Client: My target is the bacterial endoribonuclease VapD. Where does the minibinder sit on it?

Target: MYAIAFLVVKDTQDYHPKGVQQAYTDIGAVLAKFGFVRTQGSLYINMNEDMANLFQAMNALKQLAWISQSVRDIRAFRIEQWSDFTDFIRN

Starting binder: SSGLRESASVNLKSDKELSIKDVAKIAIKIAKAKADAIIKKYNDPDIIVDVQVFFDFKDKDTGKKVSVLLLLDRDEGEFSAKFFLRSGIIYSQ

Modelled complex:
Amino acid sequence: MYAIAFLVVKDTQDYHPKGVQQAYTDIGAVLAKFGFVRTQGSLYINMNEDMANLFQAMNALKQLAWISQSVRDIRAFRIEQWSDFTDFIRN
Amino acid sequence: SSGLRESASVNLKSDKELSIKDVAKIAIKIAKAKADAIIKKYNDPDIIVDVQVFFDFKDKDTGKKVSVLLLLDRDEGEFSAKFFLRSGIIYSQ
Repeated sequence: MYAIAFLVVKDTQDYHPKGVQQAYTDIGAVLAKFGFVRTQGSLYINMNEDMANLFQAMNALKQLAWISQSVRDIRAFRIEQWSDFTDFIRN
Repeated sequence: SSGLRESASVNLKSDKELSIKDVAKIAIKIAKAKADAIIKKYNDPDIIVDVQVFFDFKDKDTGKKVSVLLLLDRDEGEFSAKFFLRSGIIYSQ
């Protein structure tokens, strides 16, 4: 599966007209058009390993006027497997 | 409302051989410490925290390079985590 991870900086309110929460919502809406589904935080996964679709999703993110000022550490990578570790961190 | 949100990443690399289990424990410890520091910095009990720990290491069981990601999220005072085994970076900006 392919994944896109990013960090939205605290100061997004200076660059995004509606603040940090709307920045996350807008990014999610863009990525959903390309089949990326949010796991938790700012990590999105697509079960379909389509490289062209991945780059189209990345290009669509770049079309957001505020993206370069508000988002840092954009990464795309392949996930081989994952596990829920919530029980390990709550105890 | 006052949905203050902060995210952070930690990038770790070890030249020593480690087990995946030990790496997961280290990543959890670091992610929790980072989240606690963010919570303390803003003194906001409702702050949403998202920590990404990227860890590249050599697996002592296989001798091969391994890359993992630990996601730690704090929302409504509750921590959650997911652990991902990943390949190398396809794209970085």

Consultant: It pairs with a VapD strand and covers neighbouring strands, loops and helices. All structures and outcomes here are computed, so the verdicts reflect predicted interface scores rather than measured affinities.

Client: With that binder as the baseline, what about Gln52 to Asp, Glu78 to Asp and Leu85 to Tyr?

Consultant: Predicted binding is reduced. The shorter Asp52 keeps a hydrogen bond to target Ser42 but loses one to the target's Phe6 backbone. Asp78 gives up the salt bridge to target Arg90, and Tyr85 loses packing against target Glu80. Any of these could contribute.

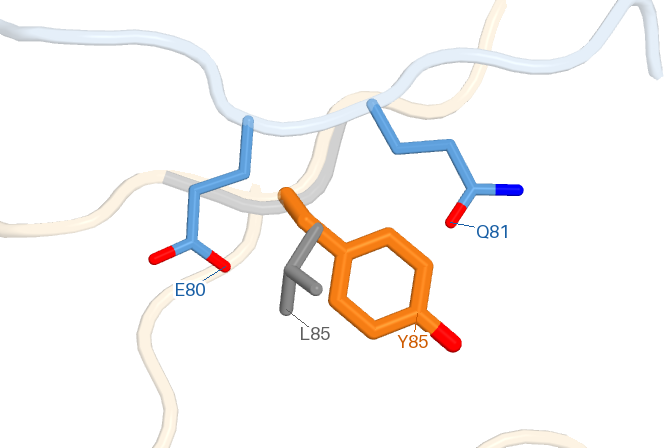
Leu85 to Tyr beside target Glu80 and Gln81, with the old side chain gray, the new one orange and target residues blue. Throughout, dashed lines are the polar contacts of just the one model drawn; the description keeps to bonds found in a majority of the models.

Client: And binder Ile89 to Leu?

Consultant: This is predicted to be neutral, and neutral mutations are not kept. Isoleucine rests against target Phe77, whereas leucine only grazes it, suggesting that this contact contributes little.

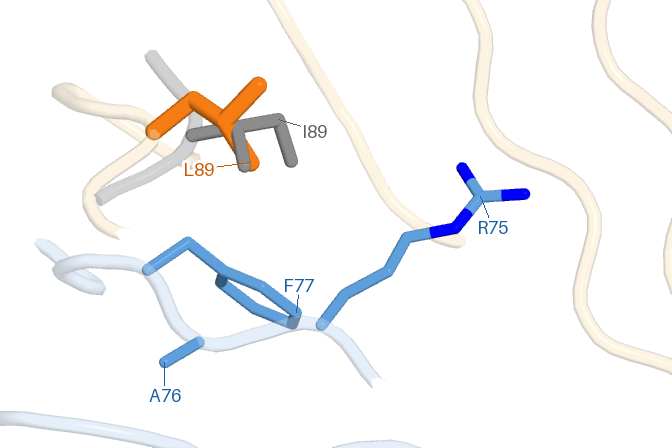
Binder Ile89 to Leu near target Ala76 and Phe77.

Client: What does Ile90 to Val do?

Consultant: Predicted binding is unchanged. Valine keeps the backbone pairing with target Ala76 and contact with Leu54, while trading the target's Tyr2 and Phe77 for packing on Phe55 and Ala76. This hydrophobic patch seems to accept a smaller branched residue.

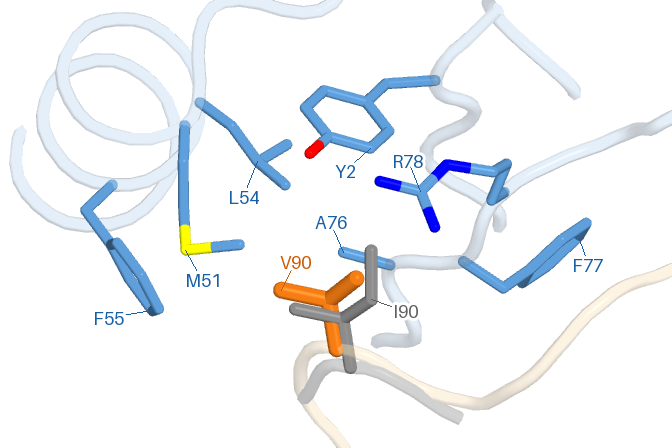
Ile90 to Val among target Tyr2, Leu54, Phe55 and Phe77.

Client: How about Gln52 to Leu, Phe54 to Asn and Arg86 to Phe?

Consultant: That mutant is inferior by the score. Leu52 touches target Leu7, but its side chain cannot make glutamine's hydrogen bonds to target Phe6 and Ser42. Asn54 gains a hydrogen bond to target Arg75 but leaves target Phe77, which position 86 still touches. The losses at 52 and 54 are plausible causes, though neither is isolated.

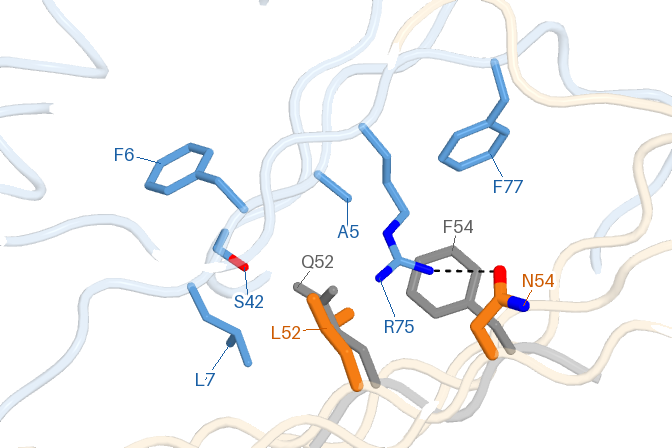
Gln52 to Leu and Phe54 to Asn near target Phe6, Ser42, Arg75 and Phe77.

Client: What about Glu78 to Trp, Lys82 to Gln and Ile89 to Trp in the binder?

Consultant: The modelled interaction stays about as strong. The salt bridge to target Arg90 and the lysine's hydrogen bond to target Gln40 disappear, while Trp89 reaches target Arg75 as well as Phe77. Gains may offset losses, or each may matter little.

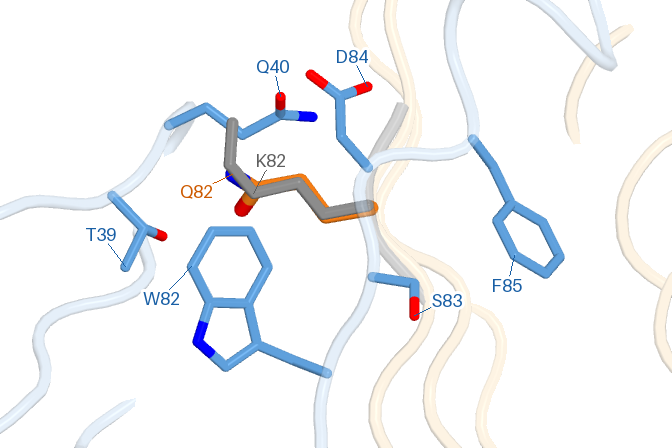
Lys82 to Gln beside target Gln40 and Trp82.

Client: And Gln52 to Met, Leu71 to His and Lys82 to Ser?

Consultant: Together they are predicted to be deleterious. Met52 replaces hydrogen bonds with packing on target Ala5 and Ser42. His71 and Ser82 both hydrogen-bond to target Gln40, the former through its backbone, but binder Leu69 loses target Leu43. Every mutant lacking Gln52 so far is inferior, which hints that its polar contacts matter, although other mutations always accompany the change.

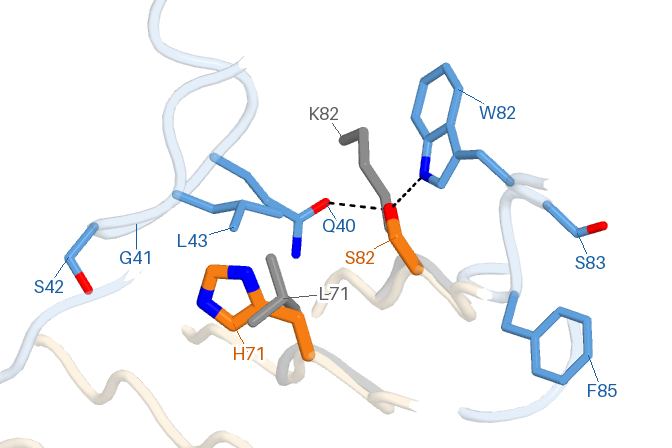
Lys82 to Ser and Leu71 to His around target Gln40, Leu43 and Trp82.

Client: What happens with Arg86 to Asn alone?

Consultant: The modelled interaction gets weaker. Both residues lie against target Phe77, so the local contacts do not explain it. Elsewhere, binder Ser7 and Lys32 lose hydrogen bonds to the target backbone, possibly an indirect cost.

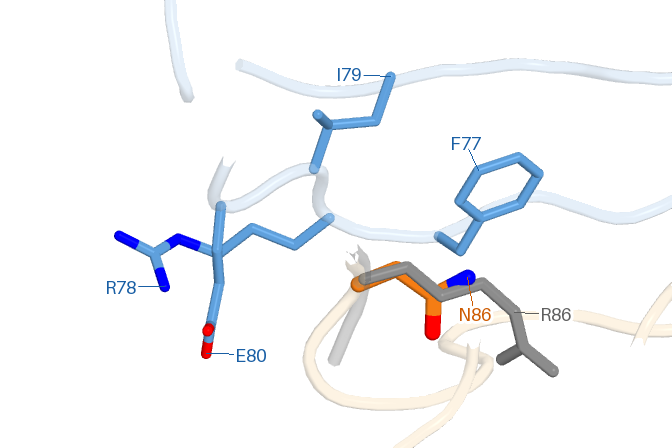
Arg86 to Asn near target Phe77 and Arg78.

Client: How do Ile48 to Gln, Glu78 to Asn and Ser80 to Leu fare?

Consultant: They leave predicted binding unchanged. Position 48 has no lasting target contact either way, and the Leu80 backbone gains a hydrogen bond to target Gln40. Asn78 loses the salt bridge to target Arg90, which again looks dispensable.

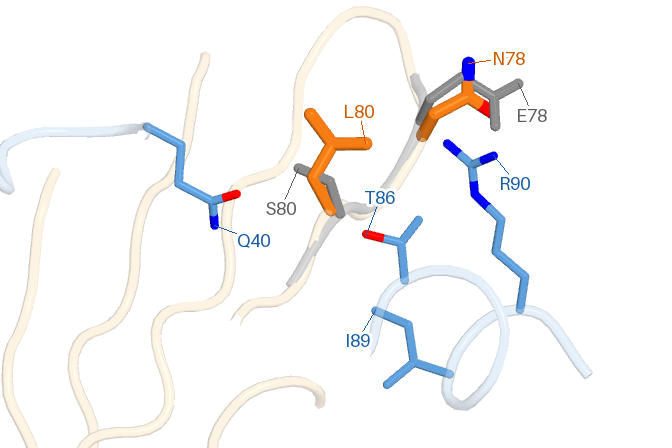
Ser80 to Leu and Glu78 to Asn near target Gln40 and Arg90.

Client: What about Phe79 to Gln, Phe83 to His and Ser87 to Tyr?

Consultant: This mutant is predicted to bind far more weakly, and the binder shifts position. Phe79 and Phe83 cover target Ile89 and Phe85 and make backbone hydrogen bonds, but their more polar replacements make no stable contact. Tyr87 pairs with target Ser83 instead of Arg78. Losing hydrophobic anchors may let the strand slip, though the mutations cannot be separated here.

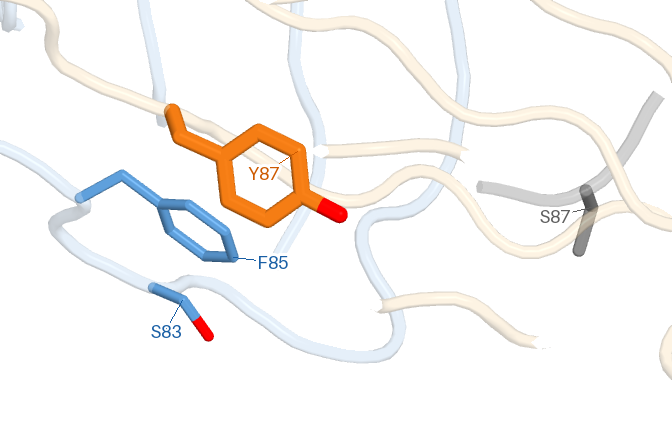
Ser87 to Tyr near target Ser83 and Phe85, with the old binder overlaid on the new pose.

Client: And Ser87 to Tyr by itself?

Consultant: Predicted binding is reduced, though less severely. Serine pairs with the backbone of target Arg78 and hydrogen-bonds to target Glu80, whereas tyrosine merely leans on that arginine. A bulky ring probably hinders close strand pairing here.

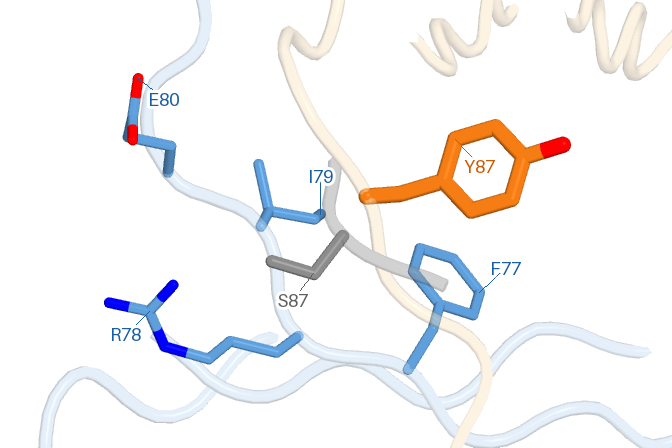
Ser87 to Tyr beside target Arg78 and Glu80.

Client: What does Ser92 to Asn do?

Consultant: It is superior by the score and becomes the baseline. Either residue only brushes target Ile74 and Arg75, so the benefit appears indirect. Nearby, binder Ser87 and Gly88 gain hydrogen bonds to target Arg78, and Tyr91 settles against target Ile74, suggesting a better seated strand.

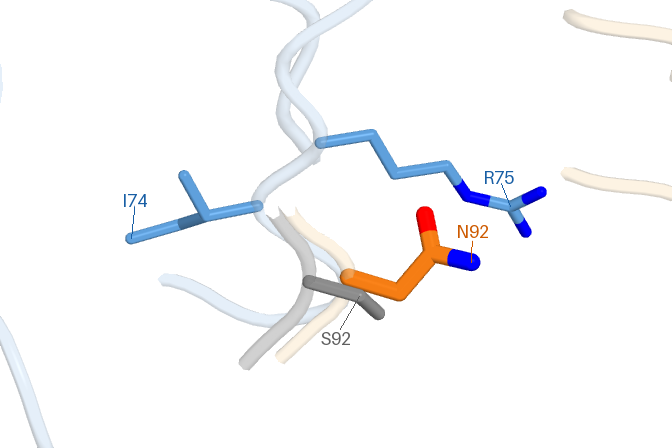
Ser92 to Asn beside target Ile74 and Arg75.

Client: On that baseline, what about Arg86 to Phe?

Consultant: The mutation is predicted to be neutral, so Arg86 stays. Contact with target Phe77 persists, while others come and go elsewhere. Since phenylalanine is tolerated and asparagine is inferior, side-chain size may matter more than charge here.

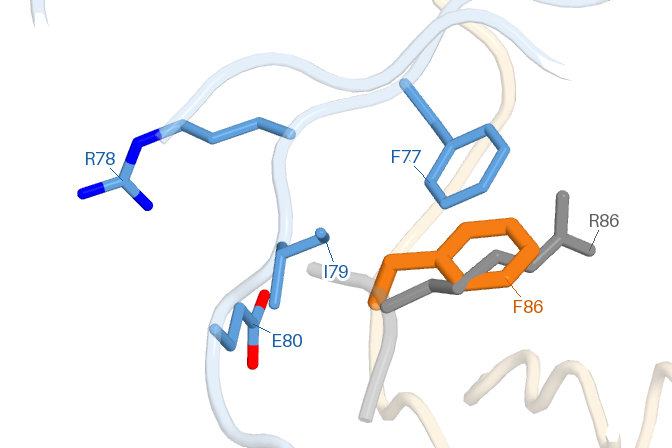
Arg86 to Phe near target Phe77 and Arg78.

Client: And Ala24 to Met, Ala81 to Thr and Leu85 to Val?

Consultant: The modelled interaction gets much weaker. Met24 still touches target Phe85, but Thr81 stops packing on it despite adding hydrogen bonds. Val85 loses packing on target Glu80, and the recently gained bonds to target Arg78 vanish. The branched replacements may disturb how the strand lies.

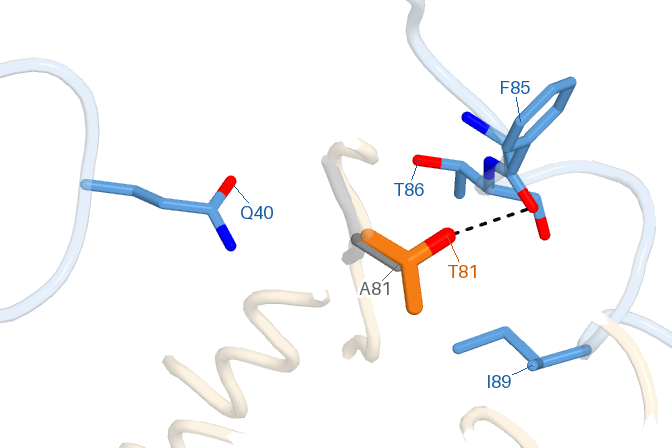
Ala81 to Thr among target Phe85, Thr86 and Ile89.

Client: How about Gln52 to Arg, Ser87 to Asn and Ile90 to Leu?

Consultant: Predicted binding is greatly reduced. Arg52 retains glutamine's hydrogen bonds. Asn87 switches its side-chain bond from target Arg78 to Glu80, and binder Gly88 loses its backbone pairing. Leu90 misses target Met51 and Phe55, which isoleucine reaches in this baseline. Poorer fit along the strand is plausible, but no single mutation can be blamed.

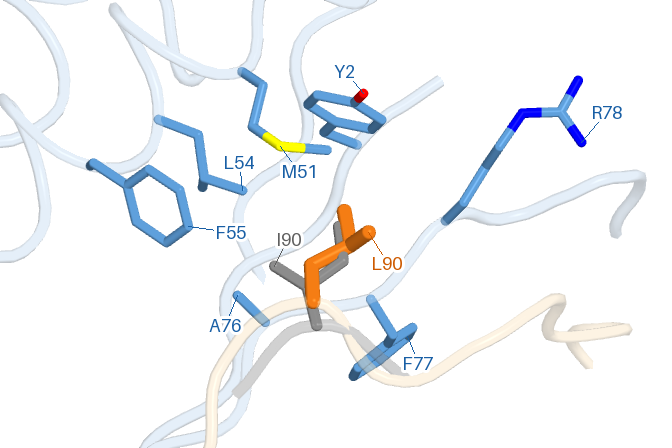
Ile90 to Leu among target Tyr2, Met51, Leu54 and Phe55.

Client: What does Ala24 to Met do alone?

Consultant: Predicted binding is unchanged, and Ala24 stays. Both side chains meet target Phe85. The large drop in the earlier mutant containing Met24 therefore probably involves Thr81, Val85 or the combination.

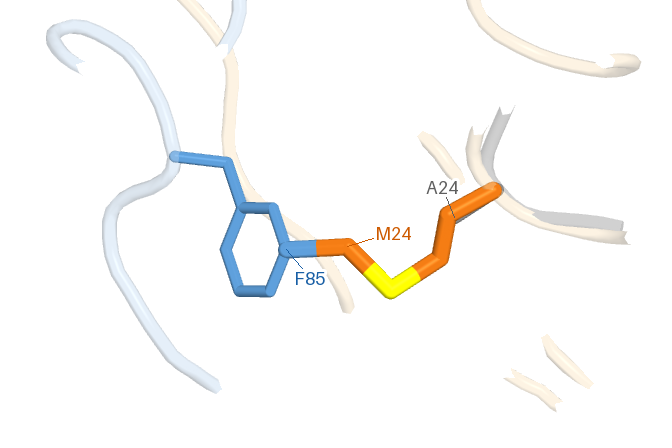
Ala24 to Met beside target Phe85.

Client: What about Phe54 to Tyr, Arg74 to Phe and Asn92 to Gln?

Consultant: This mutant is predicted to bind more tightly and becomes the baseline. Tyr54 preserves aromatic packing on target Arg75 and Phe77, and the longer Gln92 now rests against that arginine too. Binder position 74 has no persistent target contact before or after. The added packing may help, but the credit belongs to the set.

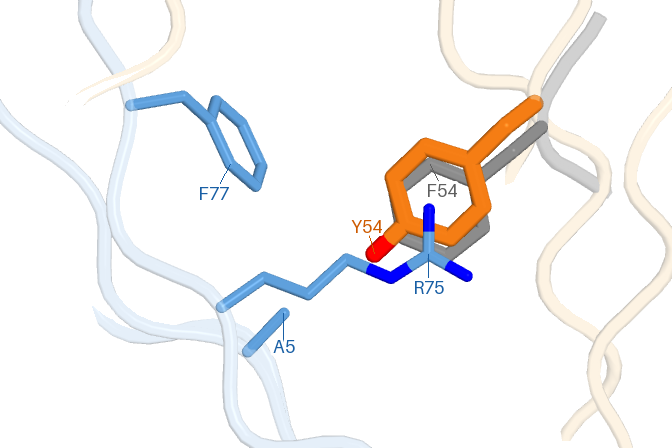
Phe54 to Tyr near target Ala5, Arg75 and Phe77.

Client: Which design is best overall?

Consultant: That one, which is superior to the start by the score and has a confidently predicted interface. It carries Phe54 to Tyr, Arg74 to Phe and Ser92 to Gln.

Final binder: SSGLRESASVNLKSDKELSIKDVAKIAIKIAKAKADAIIKKYNDPDIIVDVQVYFDFKDKDTGKKVSVLLLLDFDEGEFSAKFFLRSGIIYQQ

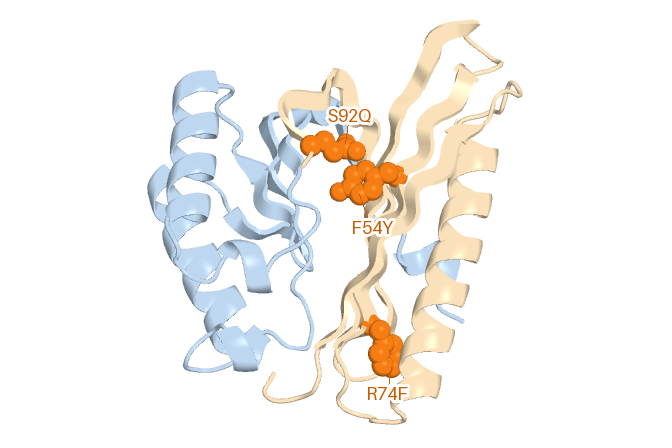
The final complex, with VapD pale blue, the binder pale orange and side chains that differ from the start as orange spheres.

Client: So what does VapD want from a binder?

Consultant: The predictions favor a strand, roughly binder residues 79 to 93, that pairs closely with the target backbone and carries hydrophobic anchors. Phe79 and Phe83 cover target Ile89 and Phe85, Phe84 meets target Leu43 and Trp82, and isoleucine or valine at 90 suits the patch around target Leu54.

They also favor small serine at 87 and a large residue at 86. Evidence from combined mutations points to alanine at 81, leucine at 85, hydrogen-bonding glutamine at 52 and an aromatic ring at 54. An amide at 92 appears in both improvements, while binder positions 24, 78 and 89 look tolerant.

The models argue against tyrosine at 87, asparagine at 86 and, less certainly, polar replacements for the phenylalanine anchors. Every large drop comes with lost backbone pairing, so that is the first thing to protect.